# Designing a Minibinder Against the Stress Protein CsbD

What is the target? It is the general stress protein CsbD from *Bacteriovorax* sp., and the chain used here may be only one domain of it. The binder is a minibinder of 87 residues. All structures and binding effects below are computed, read from how a structure prediction model scores the interface, and none is measured.

Target sequence: MSTEQHHVSWESVKNKIMHKWKKFEDSDIESMKEDLGMLSEKLQSLYSYPKSKADQEMKEFRTTLEEKPKHH

Starting design: SWRRRRELRLAEEIIRLLERLARLSPKNRQIAKDIVENVERVKGQPEKIPEAAQNAIDELREMMKSDRENAKLYEEIIRVIKKLKAV

Modelled complex:
């Protein structure tokens, strides 16, 4: 996942996903590296969310990735 | 088993009520249909029913905030989902 606005490393994204959603296995995470859209599908299957809730969760998560990194 | 038959009957009642909600609330029609699909999915996976039930309750409460004229129907659906969760 990379954009022209700012640099967001996969390691940072992966850590945020793993912190927020504990049910994902490594194979789930790797599939999201290729297509973050897979997050919604995994939330539906592993968390039993209705599609609209899973899509909302993914949209909100993507928004957090577009925010400027906090100064460490 | 008696428990399994009760689960299936309650799930079917929830679907029927959600389909009514979809007809009465164009604003929330797609969300209601998505909940129906989720209930259909977990009917075959009883271990996921408590999690799916709670997720449906949460979503219905959000939907009701912007659709107060159907409040009684939302509350009825939530009441039946709570029965399903308690099985």

Where on the target does the binder sit? The site runs from Q44 to K53 on the target, with K23 close by. Two helical stretches, one holding S45 to Y47 and the other K51 to K53, flank a short loop of S48, Y49 and P50. The surface mixes positive charge (K23, K51, K53), small polar serines, and the flatter, greasier Y47, Y49 and P50. The starting design meets it with its helices 2 and 3. D34, I35 and N38 come from helix 2, and K48, E51, N55 and E59 from helix 3.

## Helix 3 of the binder, facing K53 and K23

Which direction does predicted binding move with E59K? In the starting design, the binder's E59 lies against the target's K53, a negative side chain beside a positive one. Downward, and by a large margin. The model no longer settles on a confident way for the two proteins to dock. A likely reason is that K59 sets one positive charge against another. The starting design remains the parent.

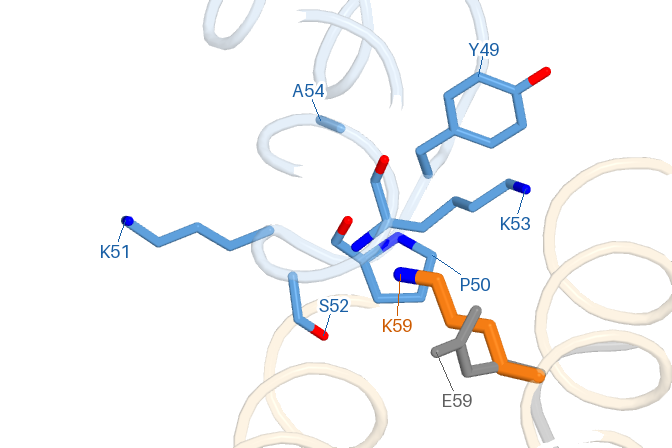
E59K laid onto the parent's pose, with the old side chain gray, the new one orange, and the target's Y49, P50, K51, S52, K53 and A54 in blue. Only one of the repeated predictions is pictured each time, with dashes for its possible hydrogen bonds; some don't hold up in repeat predictions, and the text doesn't count them.

How would you evaluate E51A: better binder, worse binder, or equivalent? The binder's E51 forms a salt bridge with the target's K23, hydrogen-bonds to S48, and rests against Y47 and S48. Worse binder, by the model's reckoning, with the docked arrangement now uncertain. Alanine has neither charge nor hydrogen-bonding groups in its side chain, so it probably cannot replace what E51 gives K23 and S48. The parent is unchanged.

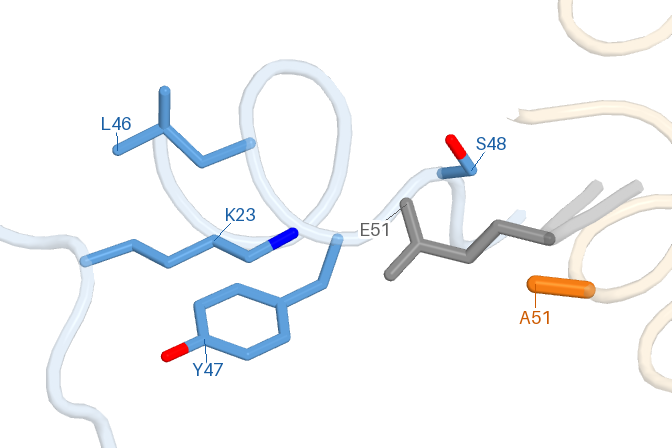
E51A, shown with the target's K23, L46, Y47 and S48.

## Helix 2 of the binder, beside S52

Does I31E affect how the binder binds the target? The binder's I31 sits at the edge of the interface, with only slight contact to the target's S52. It doesn't appear to: predicted binding is about the same. E31 makes the same slight contact, while the binder's E59 picks up a hydrogen bond to S52. With so little touching the target here, a change from greasy to charged may simply have little to act on. The parent keeps I31.

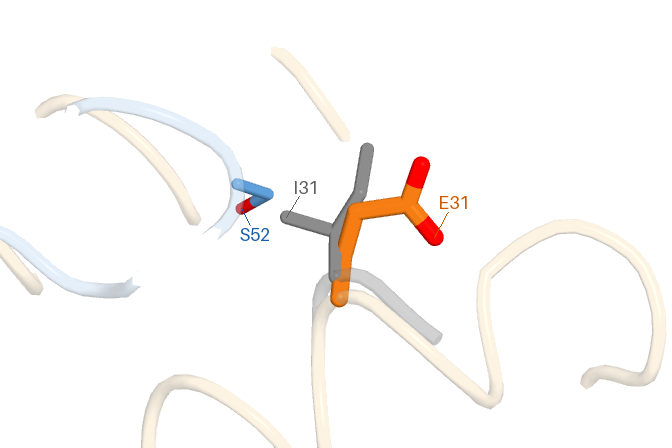
I31E, shown with the target's S52.

Does the I31W variant retain, exceed, or fall short of the parent's binding? The starting point is the same I31, just grazing S52. It exceeds it, the model predicts, by a clear step. W31 now lies firmly against S52, and the larger aromatic side chain plausibly offers the surface that isoleucine lacked. I31W is carried forward into the new parent.

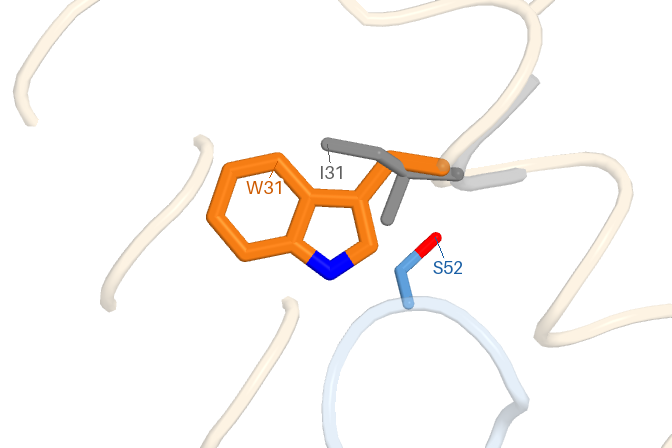
I31W, shown with the target's S52.

## The stretch from K51 to K53

Please excuse the basic question, but what does E59D do to affinity for the target? E59 still rests against K53 in the new parent, and aspartate keeps the negative charge on a side chain one carbon shorter. It reduces it greatly, according to the prediction, and no dependable pose remains. Since the charge is kept, the lost length is the natural suspect. E59 stays.

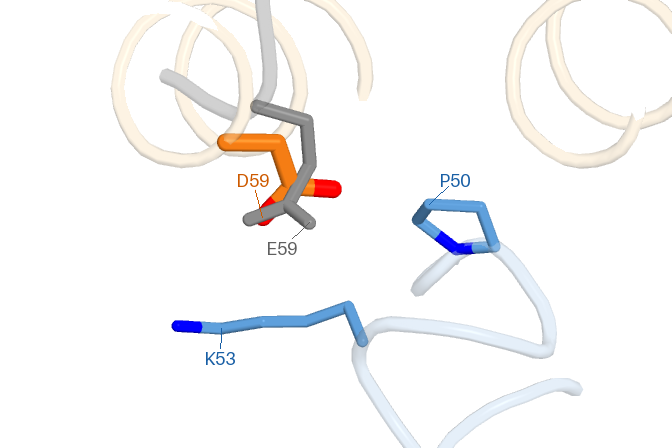
E59D, shown with the target's P50 and K53.

Is the D34S variant a stronger binder than the parent? The binder's D34 packs against the target's K51 and S52, and its side chain hydrogen-bonds to both the backbone and the side chain of S52. No, it is predicted to be far weaker, and the model loses confidence in the docking. Serine is still polar, but it is smaller and uncharged, which may suit a spot beside a lysine poorly. The parent keeps D34.

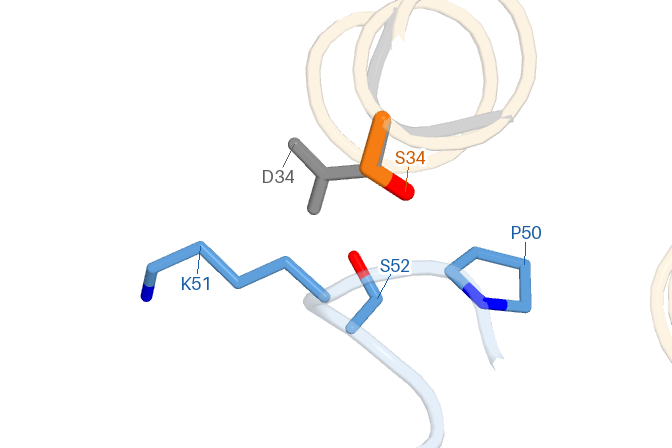
D34S laid onto the parent's pose, with the target's P50, K51 and S52.

Which direction does binding move with D34G? The same contacts to K51 and S52 are at stake, and glycine has no side chain to make them. Downward again, and steeply, in the model's estimate. No trustworthy pose comes back, as might be expected when the charge and the hydrogen-bonding group both vanish. D34 is retained.

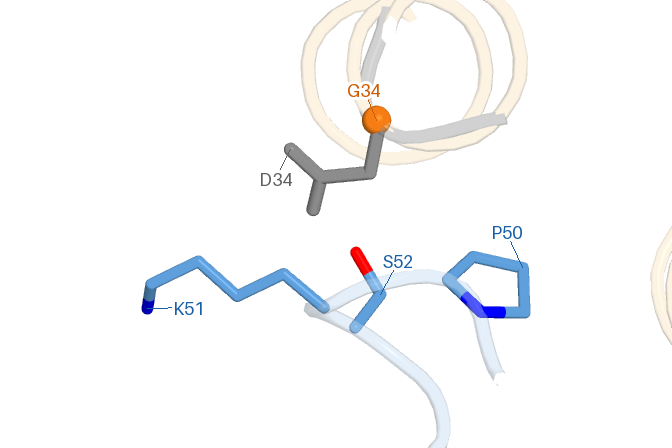
D34G laid onto the parent's pose, with the target's P50, K51 and S52.

And D34E: better binder, worse binder, or equivalent? Here the negative charge that D34 holds near K51 and S52 is preserved, on a side chain one carbon longer. Worse binder, by a wide predicted margin, with the pose left unresolved. Charge alone seems not to be enough, and the extra length may fit badly. The parent stands.

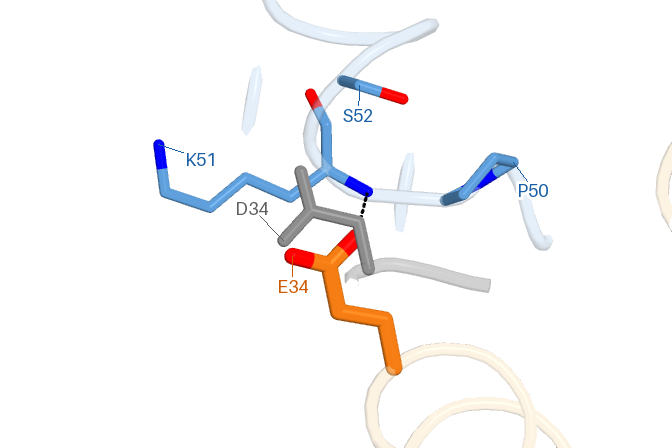
D34E, shown with the target's P50, K51 and S52.

Does D34Q affect how the binder binds the target? Glutamine is longer than the D34 it replaces and carries no charge, though it can still hydrogen-bond to a residue such as S52. It seems to: predicted binding weakens severely, and the model finds no arrangement it trusts. Both the changed length and the missing charge could contribute. D34 remains in place.

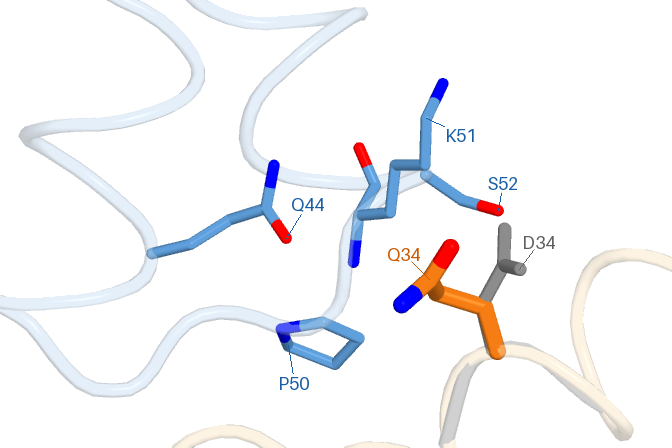
D34Q laid onto the parent's pose, with the target's Q44, P50, K51 and S52.

## The middle of both helices, from P50 to S45

Does I35V retain, exceed, or fall short of the parent's binding? The binder's I35 packs on the target's P50, one greasy surface on another, and valine is the same kind of side chain with one carbon fewer. It falls short, the model predicts, and the pose becomes unreliable. The smaller side chain probably covers P50 less well. I35 is kept.

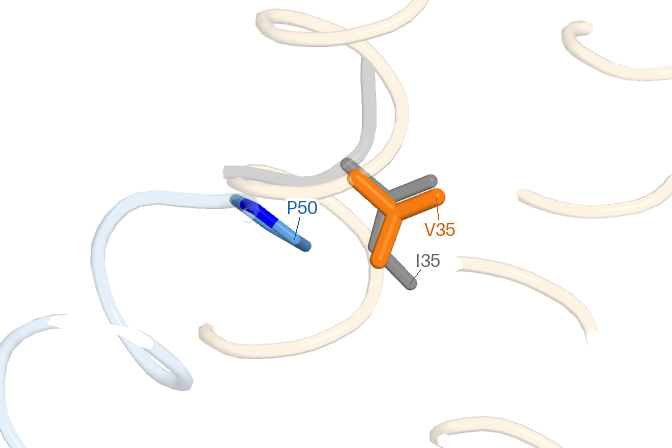
I35V, shown with the target's P50.

What does D34N do to affinity for the target? This is the closest match in size to D34, with the negative charge removed and the ability to hydrogen-bond to S52 kept. It reduces it sharply, in the model's view, and confidence in the pose is gone. Because size hardly changes, the missing charge near K51 is the likeliest cause. The parent still carries D34.

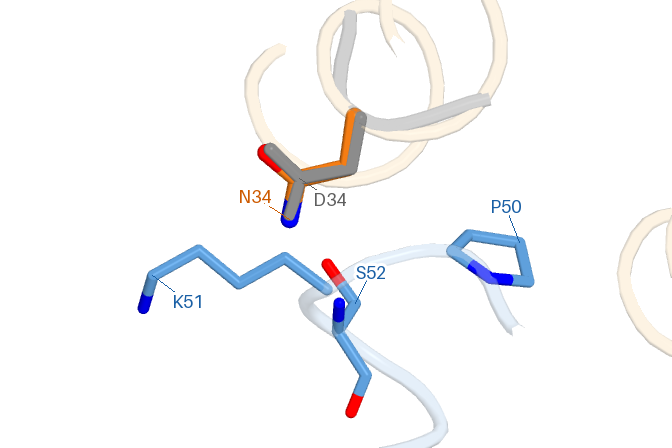
D34N laid onto the parent's pose, with the target's P50, K51 and S52.

Is the K48R variant a stronger binder than the parent? The side chain of the binder's K48 hydrogen-bonds to the backbone of the target's S45, and arginine keeps the positive charge. No, it is expected to be far weaker, with no settled pose. Arginine's bulkier, differently shaped end may not fit where lysine does. K48 stays.

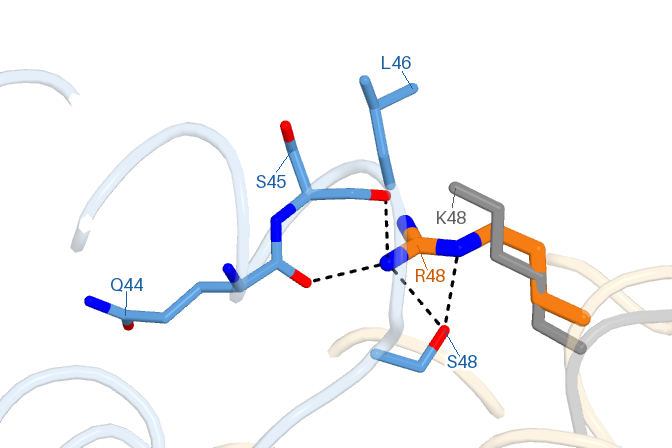
K48R, shown with the target's Q44, S45, L46 and S48.

Which direction does binding move with E51A, now that the parent carries W31? E51 still has its salt bridge to K23, its hydrogen bond to S48, and its packing on Y47 and S48. Downward, and this time the predicted loss is large. Again no confident pose emerges, in keeping with the loss of a charged partner for K23. Why the drop is steeper than in the starting design is not something the contacts explain. E51 is retained.

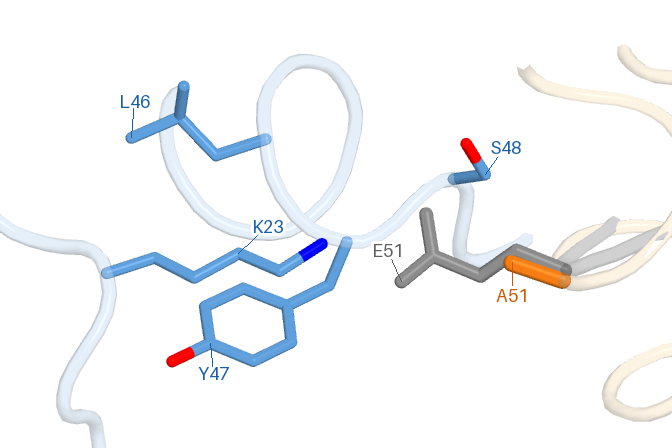
E51A laid onto the parent's pose, with the target's K23, L46, Y47 and S48.

How does the pair D34G/K48Y rate: better binder, worse binder, or equivalent? It removes D34's contacts with K51 and S52 and replaces the lysine that reaches the backbone of S45. Much the worse binder, on the model's account, with no pose to rely on. D34G alone gives a similarly large loss, so the pair cannot show what K48Y does by itself. Neither substitution is carried forward.

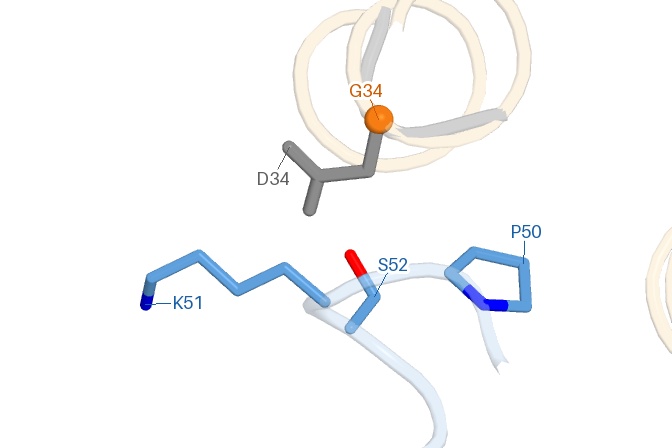
The D34G substitution from D34G/K48Y laid onto the parent's pose, with the target's K51, S52 and P50.

## Positions 64 and 81, off the contact surface

Does M64E/I81V affect how the binder binds the target? M64 is on helix 3 and I81 on helix 4, and neither has a steady contact with the target. It seems to: predicted binding improves clearly. E64 and V81 make no steady contact either. Elsewhere, W31 gains a hydrogen bond to S52 while D34 loses its bond to S52 itself. That exchange does not plainly explain the gain, and the two substitutions cannot be told apart. Both enter the new parent.

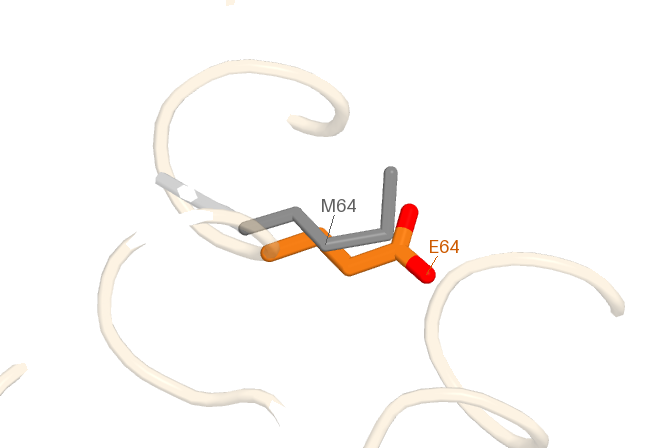
The M64E substitution from M64E/I81V, with no target residue close enough to be drawn.

## The loop of S48, Y49 and P50

Does N38L retain, exceed, or fall short of the parent's binding? The side chain of the binder's N38 hydrogen-bonds to the backbone of the target's S48 and packs on P50. It exceeds it, by a large predicted margin. L38 gives up the hydrogen bond but packs on S48, Y49 and P50, and a greasy side chain plausibly suits the tyrosine and proline. Nearby, W31 reaches K53 but loses its hydrogen bond to S52, D34 regains its own, and E59 forms a salt bridge with K53. N38L is carried forward.

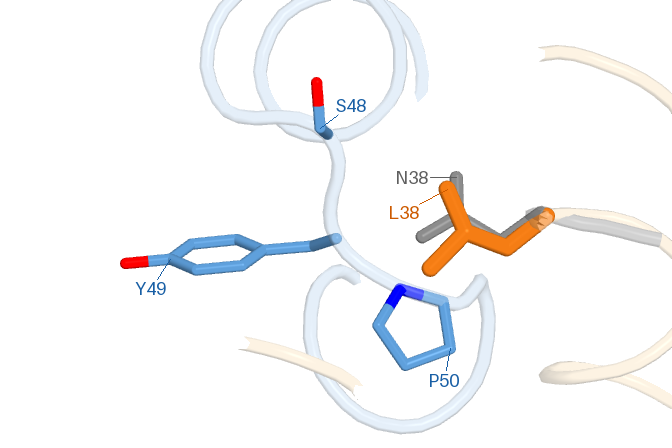
N38L, shown with the target's S48, Y49 and P50.

So which design ends up best? It is the one carrying I31W, M64E, I81V and N38L together, predicted to bind far better than the starting design.

Final design: SWRRRRELRLAEEIIRLLERLARLSPKNRQWAKDIVELVERVKGQPEKIPEAAQNAIDELREMEKSDRENAKLYEEIIRVVKKLKAV

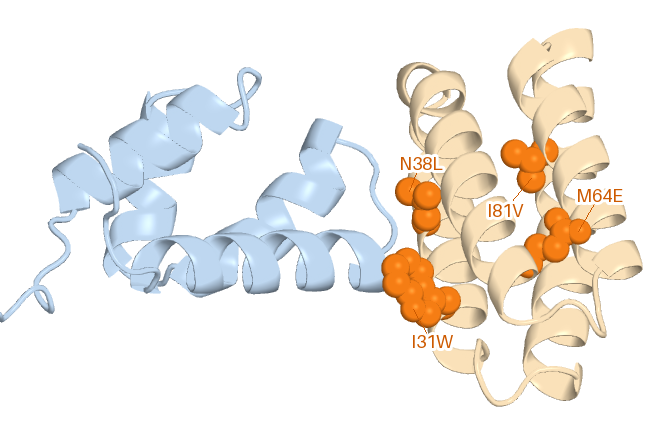
The whole final complex, with the target in pale blue, the binder in pale orange, and the side chains that differ from the start as orange spheres.

## What this target wants from a binder

Which positions carry the interface? The predictions favor negative side chains of the right length opposite the target's lysines. Position 34, beside K51 and S52, is the strictest: serine, glycine, glutamate, glutamine and asparagine all cost heavily, so both the charge and the short reach of aspartate seem to matter. Position 59 favors glutamate against K53, with lysine and aspartate both poor. Position 51 also favors glutamate, which pairs with K23, and alanine there is worse in both parents.

Where does greasy or aromatic surface help? Leucine at 38 suits the S48 to P50 loop, isoleucine at 35 suits P50 better than valine does, and tryptophan at 31 gains contact where isoleucine and glutamate barely have any.

What should be avoided? The predictions speak against trimming or recharging the acidic positions, and against arginine in place of K48, while tyrosine there remains untested on its own. The gain from M64E/I81V belongs to the pair, for reasons the contacts leave open. N55 and R41, which hydrogen-bond to the target's backbone in the final design, were never varied, so their importance is still a question.